The target is an anti-sigma factor antagonist, or possibly one domain of it. The site lies mainly on its β-strands and adjoining loops, where histidines and acidic residues sit beside hydrophobic side chains. The binder is a 115-residue nanobody.

Target sequence: MAEQPAPREQLTATVTVHATVAHLHLSGELDMDTVPDVEAAVRTAFLGHPRIIIIEASALSFCDCAGLGALLRASRRITDTGGVFHLENPSPRLVRLAALTGTSAALGLAAPLSPPRQEPRVDAPAIGAGR

Starting nanobody: QVQLQESGGGLVQAGGSLRLSCAVSGITIRKNGFYWYRQAPGKQRELVAIIFRGGPRYYADSAKGRFTISRDNTKNTVYLQMDNLKPEDTAVYYCNAYRGGDNYWGQGTQVTVSS

Backbone model:
């Protein structure tokens, strides 16, 4: 019975916009069957011409490679405009999937050692002093 | 019951500096991202700066190079250091958190920059 429609609450994607910040709160399972729901939410977010897309993933219980692809397309779309993509509270499984597929940086999940960036000063404690 | 309370606003001459504070209760600030917005009279609210949960920071173009967002986990407080202030920075400044699909706002603090 693979052709049955997905249950109504398999994925919920809620868009909230304040100024240039668009939050997409994802709840449920993101896979081939629910990718269209996420892509519709992304299109809605882009109506506001955001500078930042933030995906809140704390309630995202499942994400496969099709779902990852949808997140990557959203990331590419905002970064192509000079904006920023950020993924908040991804599950450990999603983090591992991104690492296995080499896509962590595109999702904003990895801060690997790279050339110095133009970031503000970080207020970190003097860690070496306590060794 | 997340609560945010801004302070540190006031009147300052152009070129001066102010540090805004956002006292946070109901959540540990290390585990959440925080936002500063501002709204000038007759204008729409605009983003100023973000500090994400993991530490990365974002600044609107109008704030880059002049403003710094930071936090002090021991005081559970988020800060906005504003340097080289200009009259166009005059606005009510709001601290904001997004958590679990909900937005939480402080009451705002007025910043007025005289020429």
């Amino acid at each position: 019975m693979a052709e049955q429609p997905a249950p109504r609450e398999q994925l919920t994607a809620t868009v909230t916009v304040h100024a240039t910040v668009a939050h997409l709160h994802l709840s449920g399972e993101l896979d081939m069957d629910t990718v269209p729901d996420v892509e519709a939410a992304v299109r809605t977010a882009f109506l506001g011409h955001p500078r930042i897309i933030i995906i809140e993933a704390s309630a995202l219980s499942f994400c496969d490679c099709a779902g990852l692809g949808a997140l990557l397309r959203a990331s590419r779309r905002i970064t192509d405009t000079g904006g920023v993509f950020h993924l908040e509270n991804p599950s450990p499984r999603l983090v591992r999937l991104a690492a296995l597929t080499g896509t962590s940086a595109a999702l904003g999940l990895a801060a690997p050692l790279s050339p110095p960036r133009q970031e503000p000063r970080v207020d970190a404690p003097a860690i070496g002093a306590g060794r | 019951q997340v609560q945010l309370q801004e302070s540190g606003g006031g009147l300052v001459q152009a070129g001066g500096s102010l540090r805004l504070s956002c006292a946070v209760s109901g959540i540990t600030i290390r585990k959440n991202g925080f936002y500063w917005y501002r709204q000038a009279p007759g204008k729409q609210r605009e983003l100023v700066a973000i500090i994400f949960r993991g530490g990365p920071r974002y600044y609107a173009d109008s704030a880059k190079g002049r403003f710094t967002i930071s936090r002090d986990n021991t005081k559970n407080t988020v800060y906005l250091q504003m340097d080289n202030l200009k009259p166009e920075d005059t606005a009510v400044y709001y601290c904001n958190a997004y958590r679990g699909g909900d937005n939480y706002w402080g009451q705002g603090t007025q910043v007025t920059v005289s020429s």

Numbering runs sequentially along each chain, rather than following an antibody scheme. The structures and binding effects described here, however believable, are computed and not measured.

At the start, the nanobody's Tyr35 and Tyr98 rest on target His23, while its Ile50, Phe52 and Tyr58 cover a patch formed by target Ile52, Ile54, Val84 and His86. Framework residues Tyr37, Leu47 and Trp105 meet the target around His18, Ala19 and Val21. Each step makes one substitution in the nanobody and is compared with the reference, the best design up to that point.

## Step 1: Y98H

Y98H, in CDR3, is expected to give a weaker binder than the reference, which is the starting design. Tyr98 lies against target His23 and Glu56. Histidine stays on His23 and adds a hydrogen bond to it, but loses Glu56 as the pose shifts. The new bond apparently does not make up for the tyrosine's reach, so Tyr98 stays.

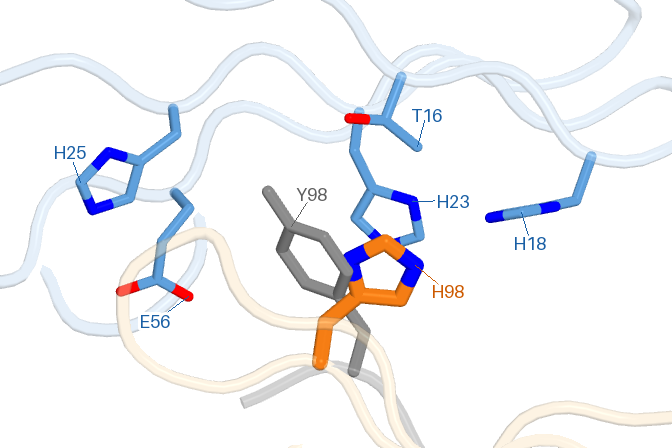
Y98H near target His23, His25 and Glu56, with the old side chain in gray, the new one in orange and target residues in blue. Each close-up shows one of several predicted models, with close polar atoms joined by dashes; the text goes by what most predictions agree on, which may be fewer bonds.

## Step 2: Y58V

With Y58V, in CDR2, predicted binding is essentially unchanged. Tyr58 covers target Ile52 and Val84, whereas the shorter valine only grazes Ile52 in a shifted pose. That much lost contact might have carried a cost, which suggests a large ring is not essential here. The reference keeps its tyrosine.

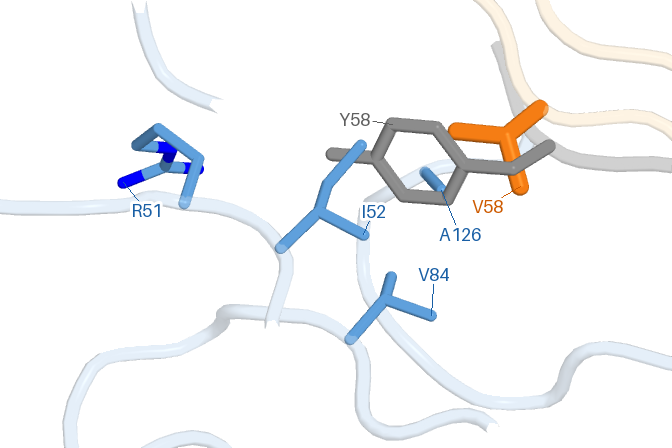
Y58V beside target Arg51, Ile52 and Val84.

## Step 3: Y58D

The Y58D variant is expected to be a much weaker binder. No reliable pose emerges, so its contacts cannot be described. Aspartate would bring a charge, which is costly to strip of water, to hydrophobic target Ile52 and Val84. That may be why it fares so differently from valine, and it is dropped.

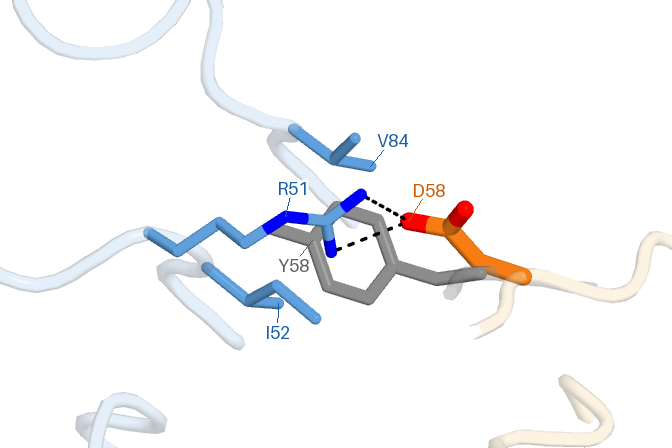
Y58D with target Arg51, Ile52 and Val84.

## Step 4: R57H

Changing CDR2 by R57H should yield a far weaker binder. Arg57 only brushes target Pro120 in the reference, yet the histidine variant cannot be placed with confidence. So light a contact does not explain the loss. Arginine's length or positive charge may matter, and it is retained.

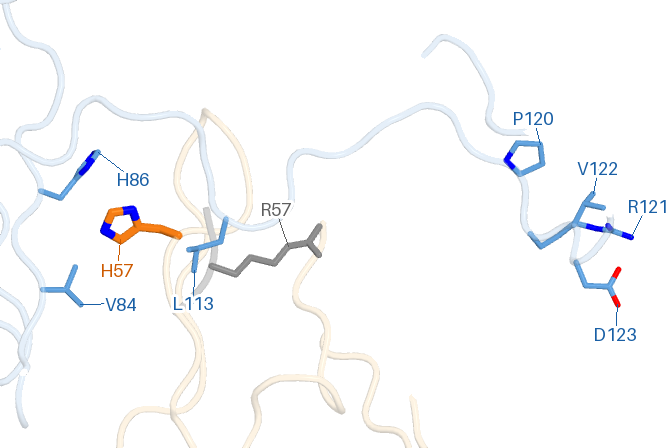
R57H with target Val84, His86 and the stretch from Pro120 to Asp123.

## Step 5: Y98L

For Y98L, the expectation is a much weaker binder. The tyrosine ring spans target His23 and Glu56, while the leucine variant has no dependable pose. Leucine offers neither a flat face nor a polar group, so hydrophobic bulk alone seems a poor match for these polar neighbors. The reference stands.

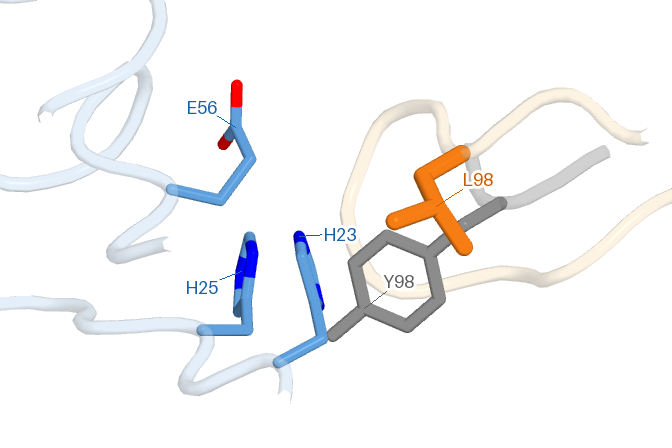
Y98L near target His23, His25 and Glu56.

## Step 6: F52N

F52N, in CDR2, is predicted to make a far weaker binder. Phe52 sits against target Ile54 and His86, a natural setting for an aromatic ring. Asparagine is smaller and polar, and probably cannot cover that surface. The variant finds no convincing pose and is set aside.

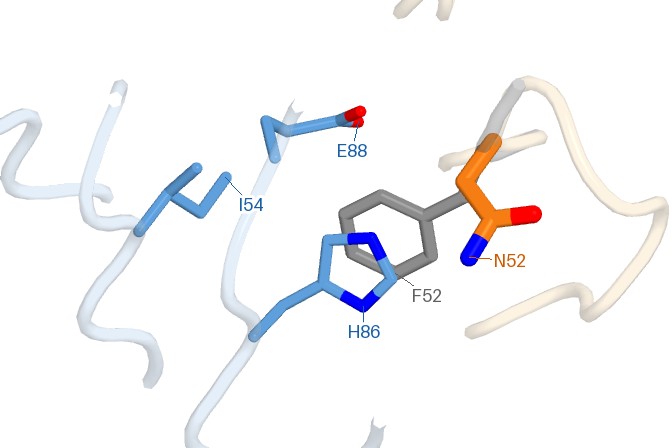
F52N laid onto the earlier design's pose, with target Ile54, His86 and Glu88.

## Step 7: Y35Q

A much weaker binder is expected from Y35Q, in CDR1. Tyr35 both hydrogen-bonds to target His23 and nestles against His23 and Ile54. Glutamine can form hydrogen bonds but lacks the rigid ring, which may be why the complex no longer takes a well-defined form. Tyr35 remains.

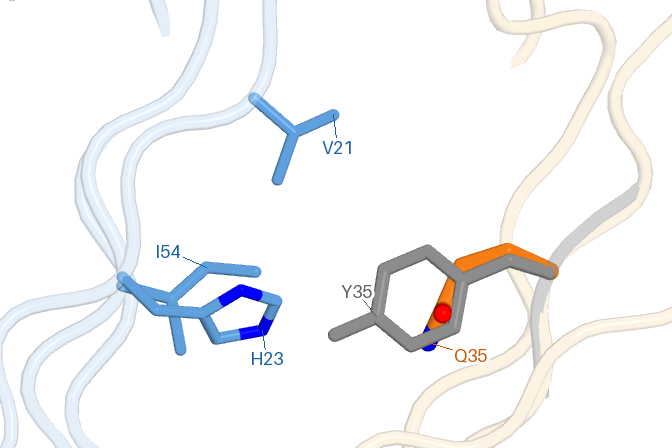
Y35Q overlaid on the earlier design's pose, with target Val21, His23 and Ile54.

## Step 8: Y98E

Y98E comes out as a weaker binder in the prediction. Glutamate still touches target His23, but the pose moves and the tyrosine's contact with Glu56 disappears. Repulsion between the two carboxylates could contribute, although histidine loses the same contact without being acidic. The substitution is not kept.

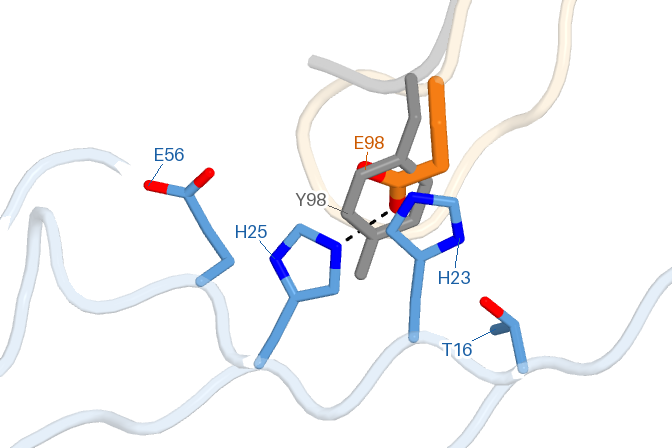
Y98E among target Thr16, His23, His25 and Glu56.

## Step 9: G101L

With G101L, in CDR3, the nanobody is expected to be a weaker binder. Gly101 just skims target His25, and leucine makes fuller contact with both His25 and Thr14. However, the pose shifts and the nanobody's Tyr98 comes away from target Glu56. The added bulk seems to disturb more than it contributes, so glycine stays.

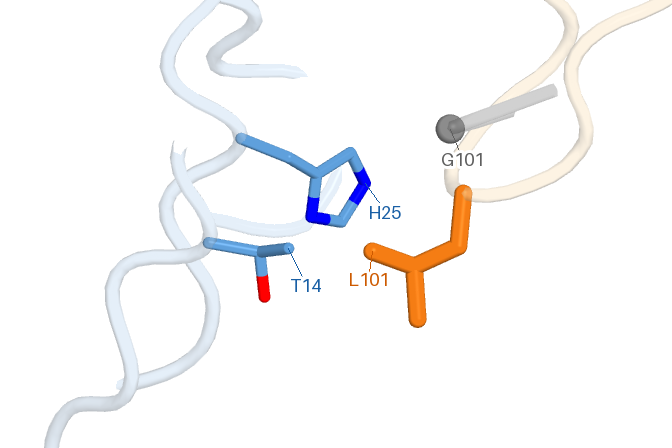
G101L next to target Thr14 and His25.

## Step 10: Y98G

Y98G is expected to produce a far weaker binder, and it leaves no trustworthy pose. Glycine removes the whole side chain that meets target His23 and Glu56, and may also loosen CDR3. Across the variants at this position, those with polar side chains lose less than leucine or glycine, but none matches tyrosine. The reference is unchanged.

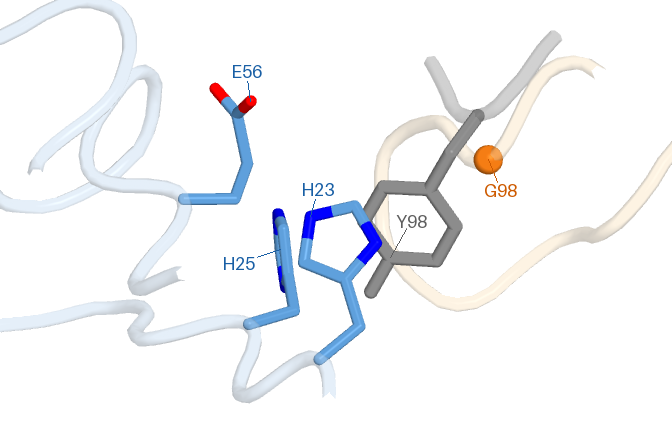
Y98G with target His23, His25 and Glu56.

## Step 11: Y58F

The prediction for Y58F is a weaker binder. Phenylalanine touches target Ile52 and Val84 just as tyrosine does, though the pose shifts. The missing hydroxyl is tempting to blame, but valine also lacks it and holds level. The contacts do not account for this result, and Tyr58 is kept.

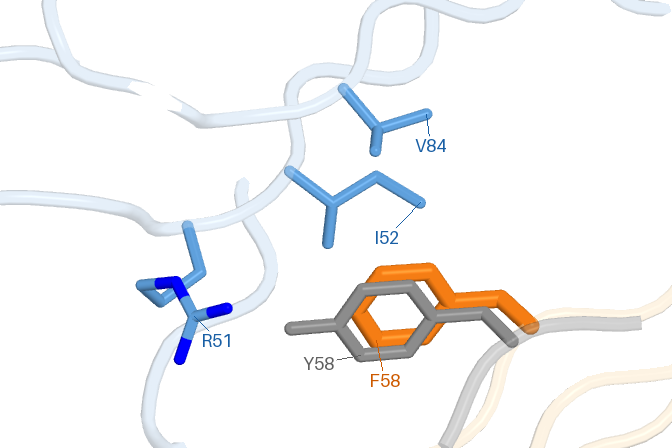
Y58F against target Arg51, Ile52 and Val84.

## Step 12: G33S

G33S, in CDR1, is expected to give a stronger binder. Gly33 has no consistent contact with the target, whereas serine hydrogen-bonds to target Glu88 in an adjusted pose. A small hydroxyl suits a carboxylate and adds little bulk, and replacing glycine may also steady the loop. This design becomes the reference.

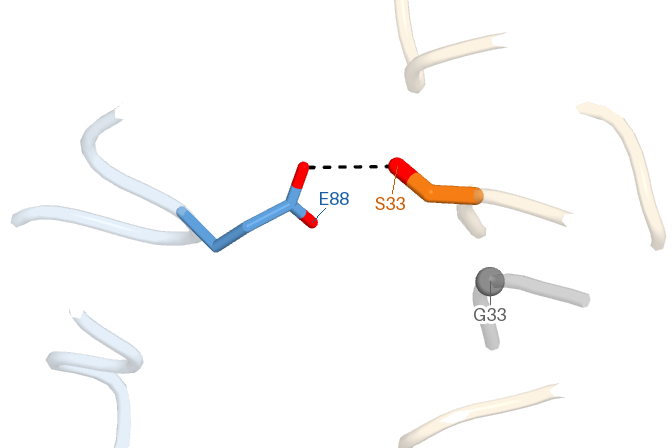
G33S beside target Glu88.

## Step 13: R53D

Adding R53D, in CDR2, should make a stronger binder than the Ser33 reference. Arg53 hydrogen-bonds to target Asn89, while aspartate gives that up and only lightly touches His86. As the pose shifts, though, the nanobody's Ser33 gains a backbone hydrogen bond to target Glu88. The benefit may therefore be indirect, with the shorter side chain letting CDR1 settle against the target. The reference now carries both G33S and R53D.

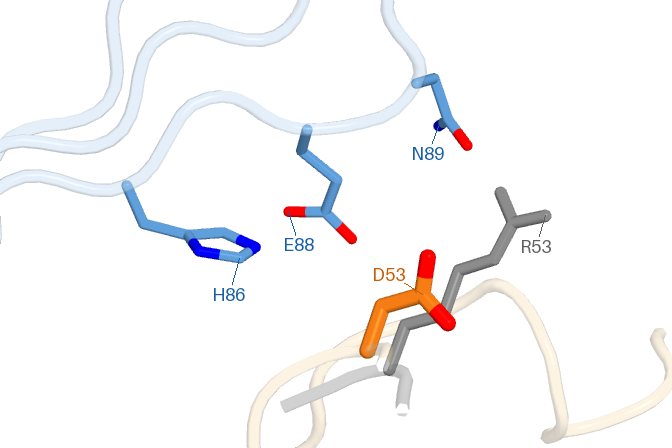
R53D near target His86, Glu88 and Asn89.

## Step 14: F52A

On this background, F52A is expected to be a much weaker binder. Phe52 now covers target Val84 as well as Ile54 and His86, and a methyl group cannot fill that space. No credible pose is found. Since both polar asparagine and nonpolar alanine fare badly, the ring's size and shape probably matter, and Phe52 stays.

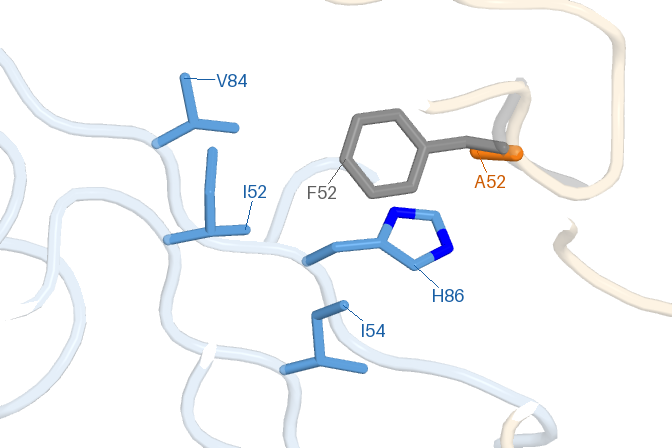
F52A placed on the earlier design's pose, with target Ile52, Ile54, Val84 and His86.

## Step 15: G54N

The G54N substitution, in CDR2, yields what is predicted to be a stronger binder. Gly54 makes no lasting target contact, but asparagine hydrogen-bonds to the backbone of target Gly108, again with a shift in pose. A short amide is well suited to pairing with exposed loop backbone, which likely explains the gain. It is carried forward.

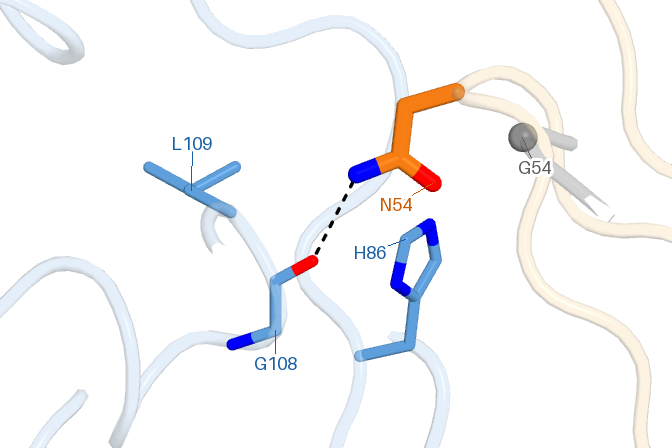
G54N with target His86, Gly108 and Leu109.

## The resulting design

The best design combines G33S, R53D and G54N. It is expected to be a much stronger binder than the starting nanobody, and its modelled interface is confident.

Final nanobody: QVQLQESGGGLVQAGGSLRLSCAVSGITIRKNSFYWYRQAPGKQRELVAIIFDNGPRYYADSAKGRFTISRDNTKNTVYLQMDNLKPEDTAVYYCNAYRGGDNYWGQGTQVTVSS

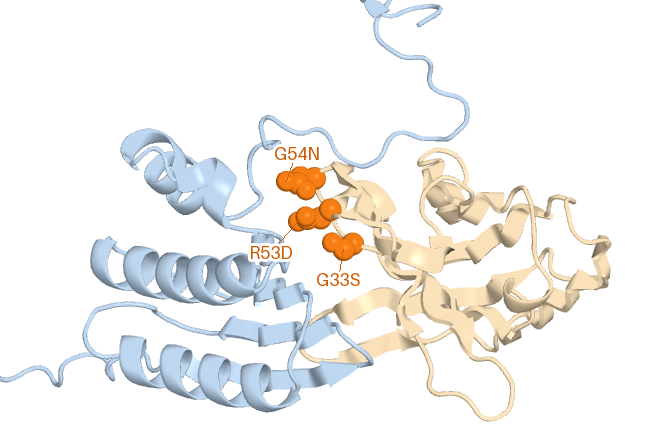
The whole final complex, with the target in pale blue, the nanobody in pale orange and the side chains that differ from the start as orange spheres.

In this model, the nanobody's Asp53 hydrogen-bonds to target His86 and the backbone of Asn89, although it also sits close to the like charge of Glu88. The nanobody's Arg57 forms a salt bridge with target Glu119, which may hint at why histidine is a poor replacement.

## What this target wants

The predictions favor an aromatic core on the binder: Tyr35 on target His23 and Ile54, Phe52 on target Ile54 and His86, and Tyr98 on target His23, His25 and Glu56. Binder Tyr37, Leu47, Ile50, Asn103 and Trp105 also contact the target, but are untested here.

Around that core, they favor short polar side chains, with Ser33 facing target Glu88, Asp53 by target His86 and Asn89, and Asn54 reaching the backbone of target Gly108. Binder position 57 does better with arginine, and position 58 accepts tyrosine or valine over target Ile52.

They argue against shrinking the core aromatics, putting aspartate or phenylalanine at binder position 58, or adding leucine's bulk at 101. Extra contact appears to help only when the existing interface survives it.